# Substitutions in an antibody Fv modelled against a PadR-family regulator

The surface covered by the binder was a patch of helices, loops and neighbouring strands on the transcription regulator PadR N-terminal domain-containing protein from an Acidobacteriota bacterium. All structures and binding effects described here were computed, not measured.

Target sequence: MCKIERVPAPHRIPTLPPKEALILDLLVREPALYGLQLVAASKGRLKRGTVYVTLGRMEEKGYISSRLEDAPPEAGGLPRRIYEPTAFGRRVLDAWTHVARRLSPEFAR

Starting Fv: VH: QVQLVQSGAEVKKPGASVKVSCKASGYTFTEYDINWVRQAPGQGLEWMGEILIAENVTYYDEKFQGRVTMTRDTSISTAYMELSRLRSDDTAVYYCARANEKDGLSFDYWGQGTTVTVSS VL: DIQMTQSPSFLSASVGDRVTITCRASQSIDIILAWYQQKPEKAPKRLIYKASTLDSGVPSRFSGSGSGTEFTLTISSLQPEDFATYYCQQVDDNPWTFGQGTKLEIK

The predicted pose of the binder on its target:
Amino acid sequence: MCKIERVPAPHRIPTLPPKEALILDLLVREPALYGLQLVAASKGRLKRGTVYVTLGRMEEKGYISSRLEDAPPEAGGLPRRIYEPTAFGRRVLDAWTHVARRLSPEFAR
Amino acid sequence: QVQLVQSGAEVKKPGASVKVSCKASGYTFTEYDINWVRQAPGQGLEWMGEILIAENVTYYDEKFQGRVTMTRDTSISTAYMELSRLRSDDTAVYYCARANEKDGLSFDYWGQGTTVTVSS
Amino acid sequence: DIQMTQSPSFLSASVGDRVTITCRASQSIDIILAWYQQKPEKAPKRLIYKASTLDSGVPSRFSGSGSGTEFTLTISSLQPEDFATYYCQQVDDNPWTFGQGTKLEIK
């Protein structure tokens, strides 16, 4: 095989702001969390208003998906909206983690 | 057709309590939160607190802590705000408002308001 | 608590004018800000959420901009029905605080 693989056009590079990276990292570690669980898991780095708008942006970007939680019939629980990373979201997190490592001062040494 | 319909106007004496109801329709009540906002005559909007309907968790503004209680009854899609130890400066219009999760918890629908008058 | 400061408190303008109302947060709130219109003896109505997203049914002469600590509401061509009091609100961190309001009078 003699062809050079094509590189995607850089004008479509997905962004990953710090709060979106935090949420993706939390969901990759433990998927199927709802907003209050993310706030708690963030240990003060996410606020309730911030988490909902950030989740909305991440869904629009295709980084996460959500669904209503199924309540067990016996428990009669109230369903909550739970979030999970998408395959694309996992790739975006991996890519930006790699960039951060390459740009860190420890790599410059 | 999302609607929030509040209970009628109330006249109270200082020291009494008032309980305002907010009946929701046109949406799944447990999927959204209810906030309470008041407005004294000629004044701006003042957030009082909220109740997270699914979780049954409340957050109150510090100035109302100890005097306000927010509850809900999911079987009749109704939220309540009770304010105790009323004083004349509690005279206001009291609103319930629905917080939309996708909109950053801003208030997309409001009740019509309930006038509470506190006078000797 | 996050303090929201609106300016001006009062504004008088003519039909057809471009009007700008500003809102400043005491700390960064990202884009987590809404604008409400309130007419006399009526409940507030949301115009804009997430700083710049126009609510459905709101005329396109209304627009919002800003992020961080500074936000603006613009009415590009003022109409007689736009006289009202306008409030900003942050919904980033509890308690959800409102600006003090801007009363807009039409001449």

Residues were numbered sequentially along each chain, not by an antibody scheme. Binder residues carry the prefix VH or VL, and target residues have none. Each step was compared with the parent, the best design up to that point.

## Loops of VH and VL

Step 1 combined VH L52E + VL D92Y, in CDR-H2 and CDR-L3. The starting Fv could not be placed reliably on the target, so its contacts were unknown. Per the model, the pair probably impaired recognition, and it was dropped. The variant also lacked a dependable pose, leaving no structural explanation.

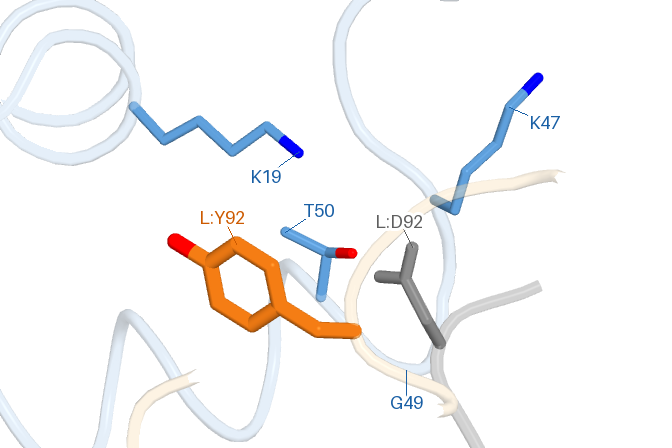
VL D92Y beside K19, K47, G49 and T50, with the old side chain in gray, the new one in orange and target residues in blue. Dashes in these pictures mark polar contacts in a single prediction; only those that persist from model to model count as bonds in the text.

Step 2 put aromatic rings into CDR-H3 and CDR-L1 with VH D103Y + VL I32F, again replacing residues with unknown partners. Binding was expected to weaken, and the parent was retained. The placement remained uncertain, and the two effects could not be separated.

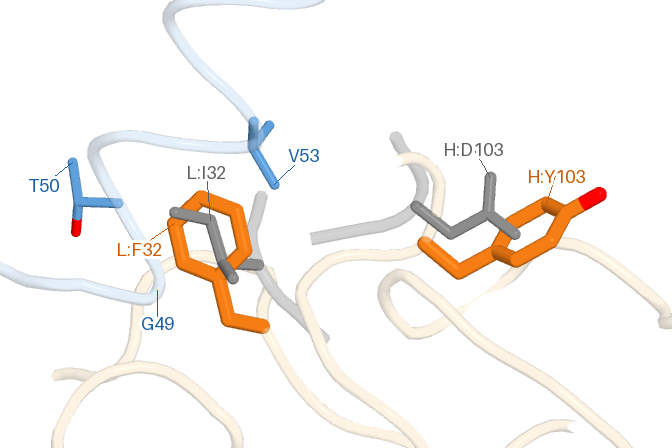
VL I32F and VH D103Y, shown with G49, T50 and V53.

Step 3, VH E50W + VH G104K, enlarged residues in CDR-H2 and CDR-H3 whose contacts were likewise undefined. With both in place, the modelled Fv plausibly bound worse, and neither was kept. No reliable pose emerged to show why.

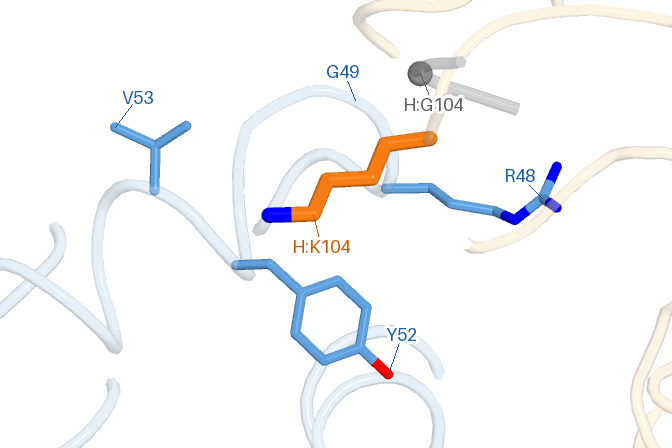
VH G104K near R48, G49, Y52 and V53, with the old binder laid onto the new pose.

Step 4, VH E101K, reversed the charge of a CDR-H3 residue with no assignable contacts. Predicted affinity came out ahead, and the variant became the parent. The Fv now adopted a defined pose, with VH K101 against Y52. Lysine may have suited this site because it can lay its long chain and positive charge against an aromatic ring.

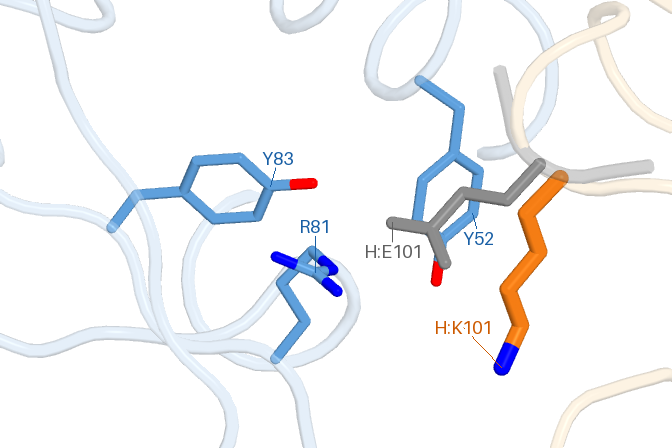
VH E101K, shown with Y52, R81 and Y83.

## The helix bearing R48 and Y52, and its surroundings

Step 5 tested VH E50W alone, replacing a glutamate that formed a salt bridge with R48. According to the model, it probably impaired recognition severely, and it was discarded. The defined pose was lost, presumably because tryptophan removed the countercharge to R48 while adding considerable bulk.

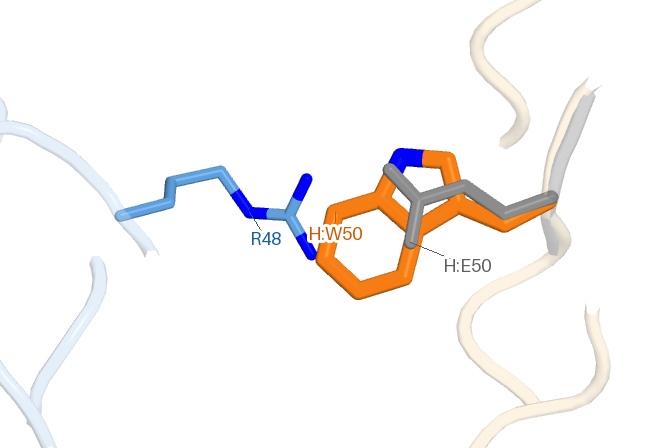
VH E50W beside R48, with the variant laid onto the earlier design's pose.

Step 6, VH G104L, replaced a glycine that grazed G49 and V53. Binding was expected to weaken greatly, so glycine stayed. The variant could not be positioned reliably, suggesting that CDR-H3 had little room for a side chain beside the helix, or needed the backbone freedom of glycine.

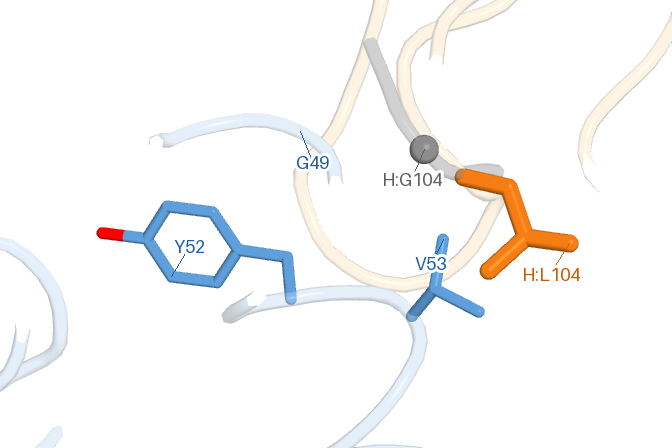
VH G104L, shown with G49, Y52 and V53.

Step 7 combined VH T30V + VL Q27Y. The CDR-H1 threonine had rested against L78, and the CDR-L1 glutamine had brushed K47. In the prediction, the variant plausibly bound about as well as the parent, which was retained. VH V30, similar in shape to threonine, preserved the L78 contact. VL Y27 found no stable partner, but the contact it gave up had been marginal.

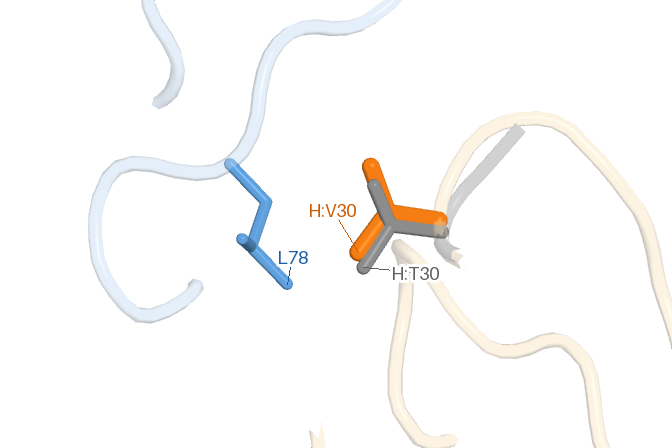
VH T30V beside L78.

Step 8, VH K101I, exchanged the lysine lying against Y52 for a branched hydrophobic residue. Computed affinity came out behind, and lysine was kept. The pose became uncertain, implying that hydrophobicity alone could not replace the reach or charge of lysine.

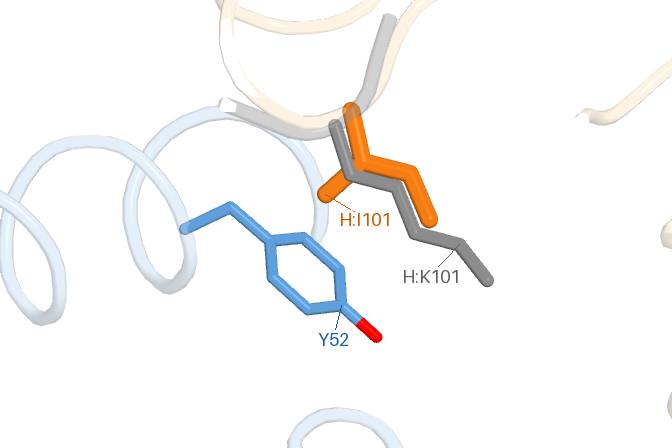
VH K101I beside Y52.

## The L36 and L78 patches and the adjoining helix

Step 9 combined VH E55W + VL D92E. VH E55 had leaned on L36, while VL D92 had formed a salt bridge with K47, a backbone-to-backbone hydrogen bond with G49 and a hydrogen bond to T50. Per the model, the pair probably impaired recognition, and it was not carried forward. VH W55 spread across Y34, L36 and R80. VL E92 kept the hydrogen bonds but moved its salt bridge to K19. The longer acid may have fitted less well, although the tryptophan could also have been responsible.

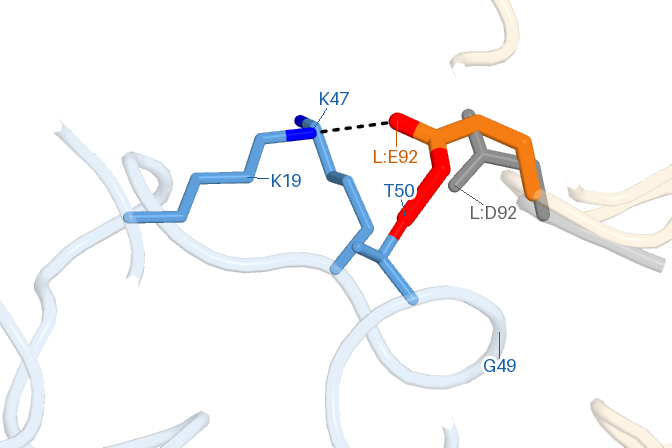
VL D92E among K19, K47, G49 and T50.

Step 10, VH T30A + VL W96F, shrank side chains that had lain against L78 and R48, respectively. Binding was expected to strengthen, and both substitutions entered the parent. VH A30 only skimmed L78 and P79, as VL F96 did R48. However, framework residue VH T74 now met L78, and VL D92 gained hydrogen bonds to the backbone of R48 and T50. Reduced bulk perhaps let the Fv settle more snugly, but neither substitution could be credited alone.

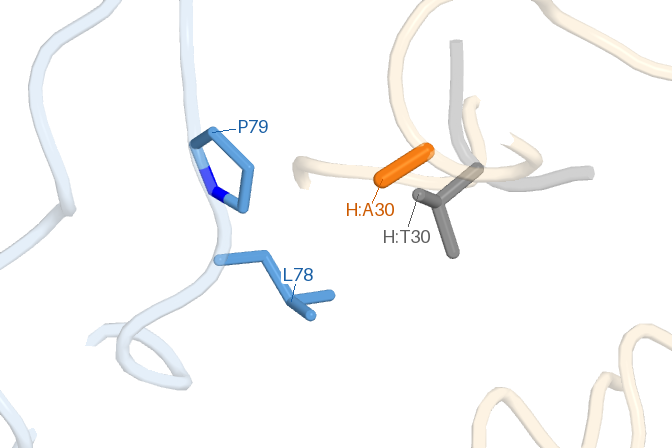
VH T30A, shown with L78 and P79.

Step 11, VH K101F, put an aromatic ring in place of the lysine contacting Y52. The modelled variant plausibly bound far worse and was set aside. VH F101 reached both Y52 and R81, but VL D92 lost its backbone hydrogen bond with R48. A rigid, uncharged ring may have disturbed the seating of the Fv, consistent with a preference for a flexible, positive side chain here.

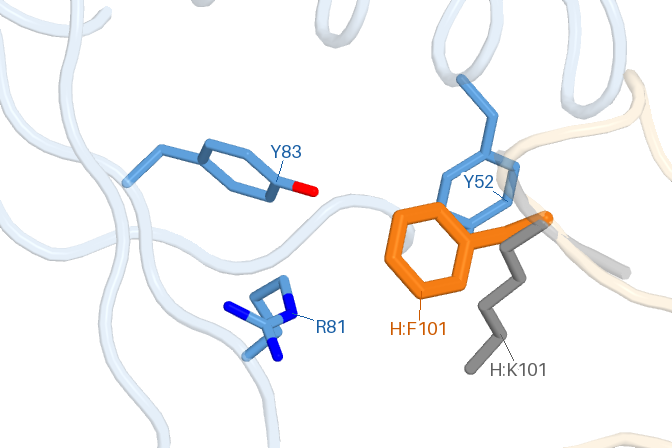
VH K101F, shown with Y52, R81 and Y83.

Step 12, VH E55L, replaced a glutamate then touching Y34 and L36. Predicted affinity came out roughly even, and the parent stood. Leucine kept those contacts and added R80, while VH L52 lost its contact with R48. The gain and loss may have cancelled, and the negative charge appeared dispensable.

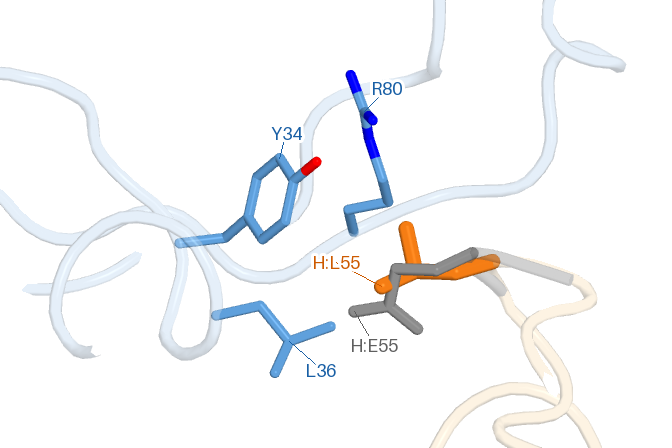
VH E55L among Y34, L36 and R80.

Step 13, VH I53L, altered a CDR-H2 residue in only glancing contact with L78. By the model's account, it probably enhanced recognition, and it was carried forward. Leucine touched L78 just as lightly, but VH E55 now lay against R80 and VL Q27 formed a hydrogen bond to K47. The benefit was probably indirect, perhaps arising from a change in loop shape as the side-chain branch moved away from the backbone.

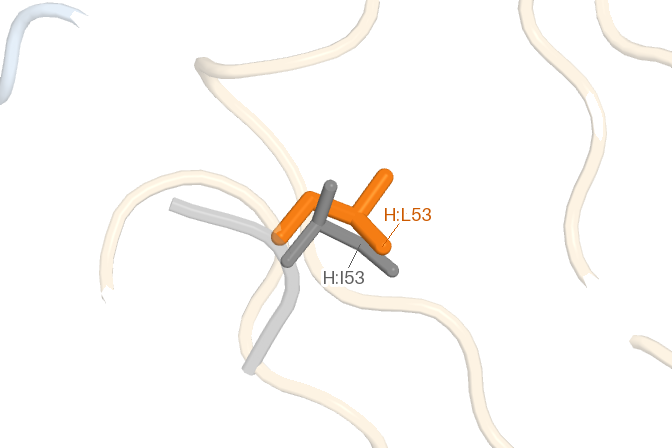
VH I53L, with no target residue close enough to be drawn.

## VL contacts from K47 to V53

Step 14, VL F96G, removed a CDR-L3 ring that only grazed R48. Binding was expected to weaken, and phenylalanine was retained. Glycine made no lasting target contact, although VL D92 gained a hydrogen bond to the G49 backbone. The ring may have supported the loop or the junction between VH and VL, a role that glycine could not fill.

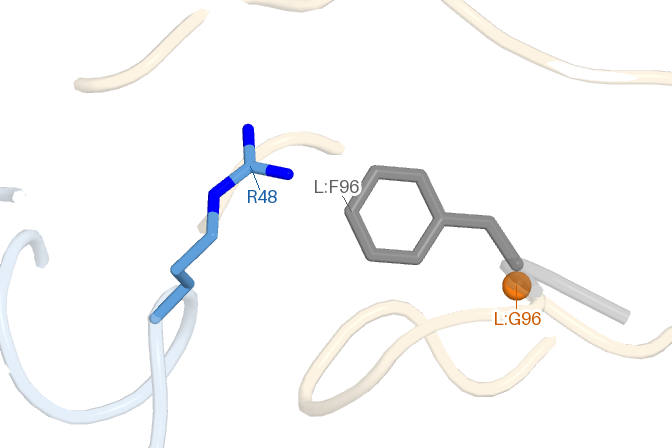
VL F96G beside R48.

Step 15 tested VL Q27Y alone, now that the glutamine was hydrogen-bonded to K47. With tyrosine in place, the modelled Fv plausibly bound about the same, and the parent was unchanged. Tyrosine again had no persistent partner, suggesting that the hydrogen bond contributed little.

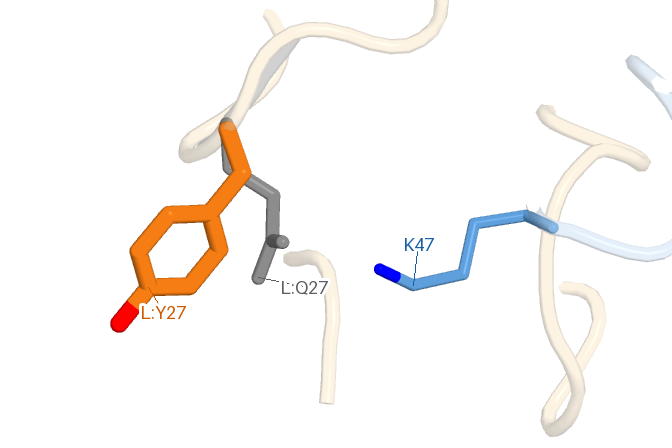
VL Q27Y beside K47.

Step 16, VL I32V, trimmed a CDR-L1 side chain that sat against G49, T50 and V53. Computed affinity came out ahead, and the variant became the parent. Valine kept G49 and V53 but gave up T50, while neighbouring VL I31 came to rest on V53. The smaller side chain probably let the loop fit the helix more closely.

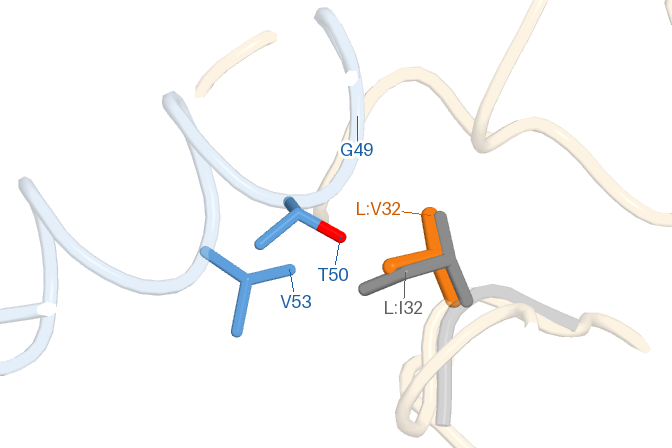
VL I32V, shown with G49, T50 and V53.

## Backbone contacts at L78 and R48

Step 17 combined VH A54K + VH G104D. The alanine had shared a backbone hydrogen bond with L78, and the glycine had lightly touched G49, Y52 and V53. Per the model, the pair probably impaired recognition severely, and it was rejected. VH K54 kept the backbone bond, lay along L78, P79 and R80, and hydrogen-bonded to the P79 backbone. VH D104 brushed only V53. Elsewhere, VH A30 lost its packing with L78, and VH D33 its salt bridge with R48. Step 6 made the loss of glycine a likely cause, but a cost from the lysine was not excluded.

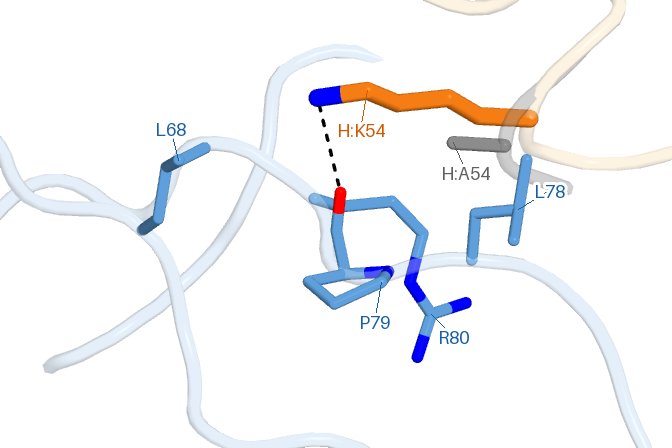
VH A54K among L68, L78, P79 and R80.

Step 18 combined VH L52D + VL D92E. The leucine had covered L36 and R48, while the aspartate had rested on K47 and formed hydrogen bonds with R48, G49 and T50. Binding was expected to weaken greatly, and the parent was kept. VH D52 retained only a faint contact with L36, and VL E92 lost the bond to the T50 backbone. New interactions did not compensate: a salt bridge from VH E55 to R80, packing of VH Y59 against R48, and a hydrogen bond from VL N94 to R48. Lost hydrophobic packing, the longer acid or both may have been responsible.

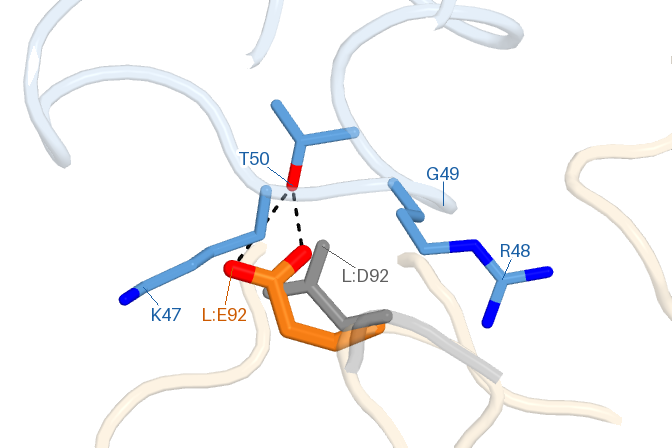
VL D92E, shown with K47, R48, G49 and T50.

## The interface as a whole

The best design was the step 16 variant, carrying VH T30A + VH I53L + VH E101K + VL I32V + VL W96F. It was predicted to bind far better than the starting Fv, and its interface was modelled with confidence.

Final Fv: VH: QVQLVQSGAEVKKPGASVKVSCKASGYTFAEYDINWVRQAPGQGLEWMGEILLAENVTYYDEKFQGRVTMTRDTSISTAYMELSRLRSDDTAVYYCARANKKDGLSFDYWGQGTTVTVSS VL: DIQMTQSPSFLSASVGDRVTITCRASQSIDIVLAWYQQKPEKAPKRLIYKASTLDSGVPSRFSGSGSGTEFTLTISSLQPEDFATYYCQQVDDNPFTFGQGTKLEIK

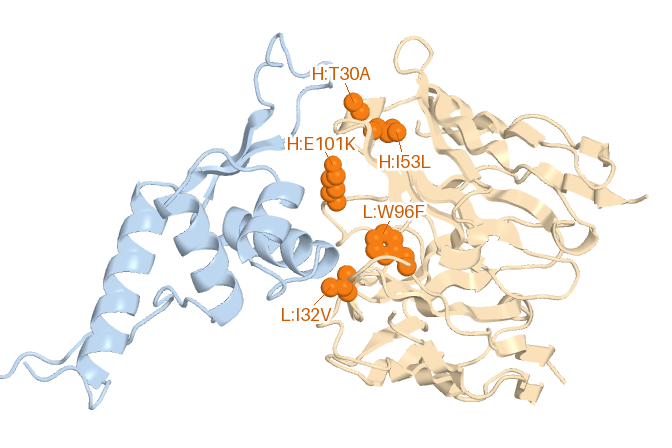
The whole final complex, with the target in pale blue, the binder in pale orange and side chains that differ from the start as orange spheres.

The predictions favoured an interface centred on the helix from R48 to V53. R48 was met by acids at VH D33 and VH E50 and by hydrophobic side chains at VH L52 and VH L105. Against Y52, VH K101 was preferred to glutamate, isoleucine or phenylalanine. VL D92 engaged the stretch from K47 to T50, VL D30 paired with K19, and VL I31, VL V32 and VL K50 surrounded V53. At the L78 loop, VH A54 supplied a backbone hydrogen bond, supported by packing from VH A30 and VH T74.

Modest side chains were often favoured: glycine at VH 104, valine at VL 32, and alanine at VH 30 together with phenylalanine at VL 96. Leucine was preferred to isoleucine at VH 53, whereas VL Q27Y and VH E55L made little difference. The predictions argued against tryptophan at VH 50, adding a side chain at VH 104 and removing the ring at VL 96. Replacing VH L52 or VL D92 also appeared unfavourable, although only paired substitutions tested this. Extra contacts from a larger residue did not by themselves improve predicted binding, and the favoured designs preserved the interactions around R48.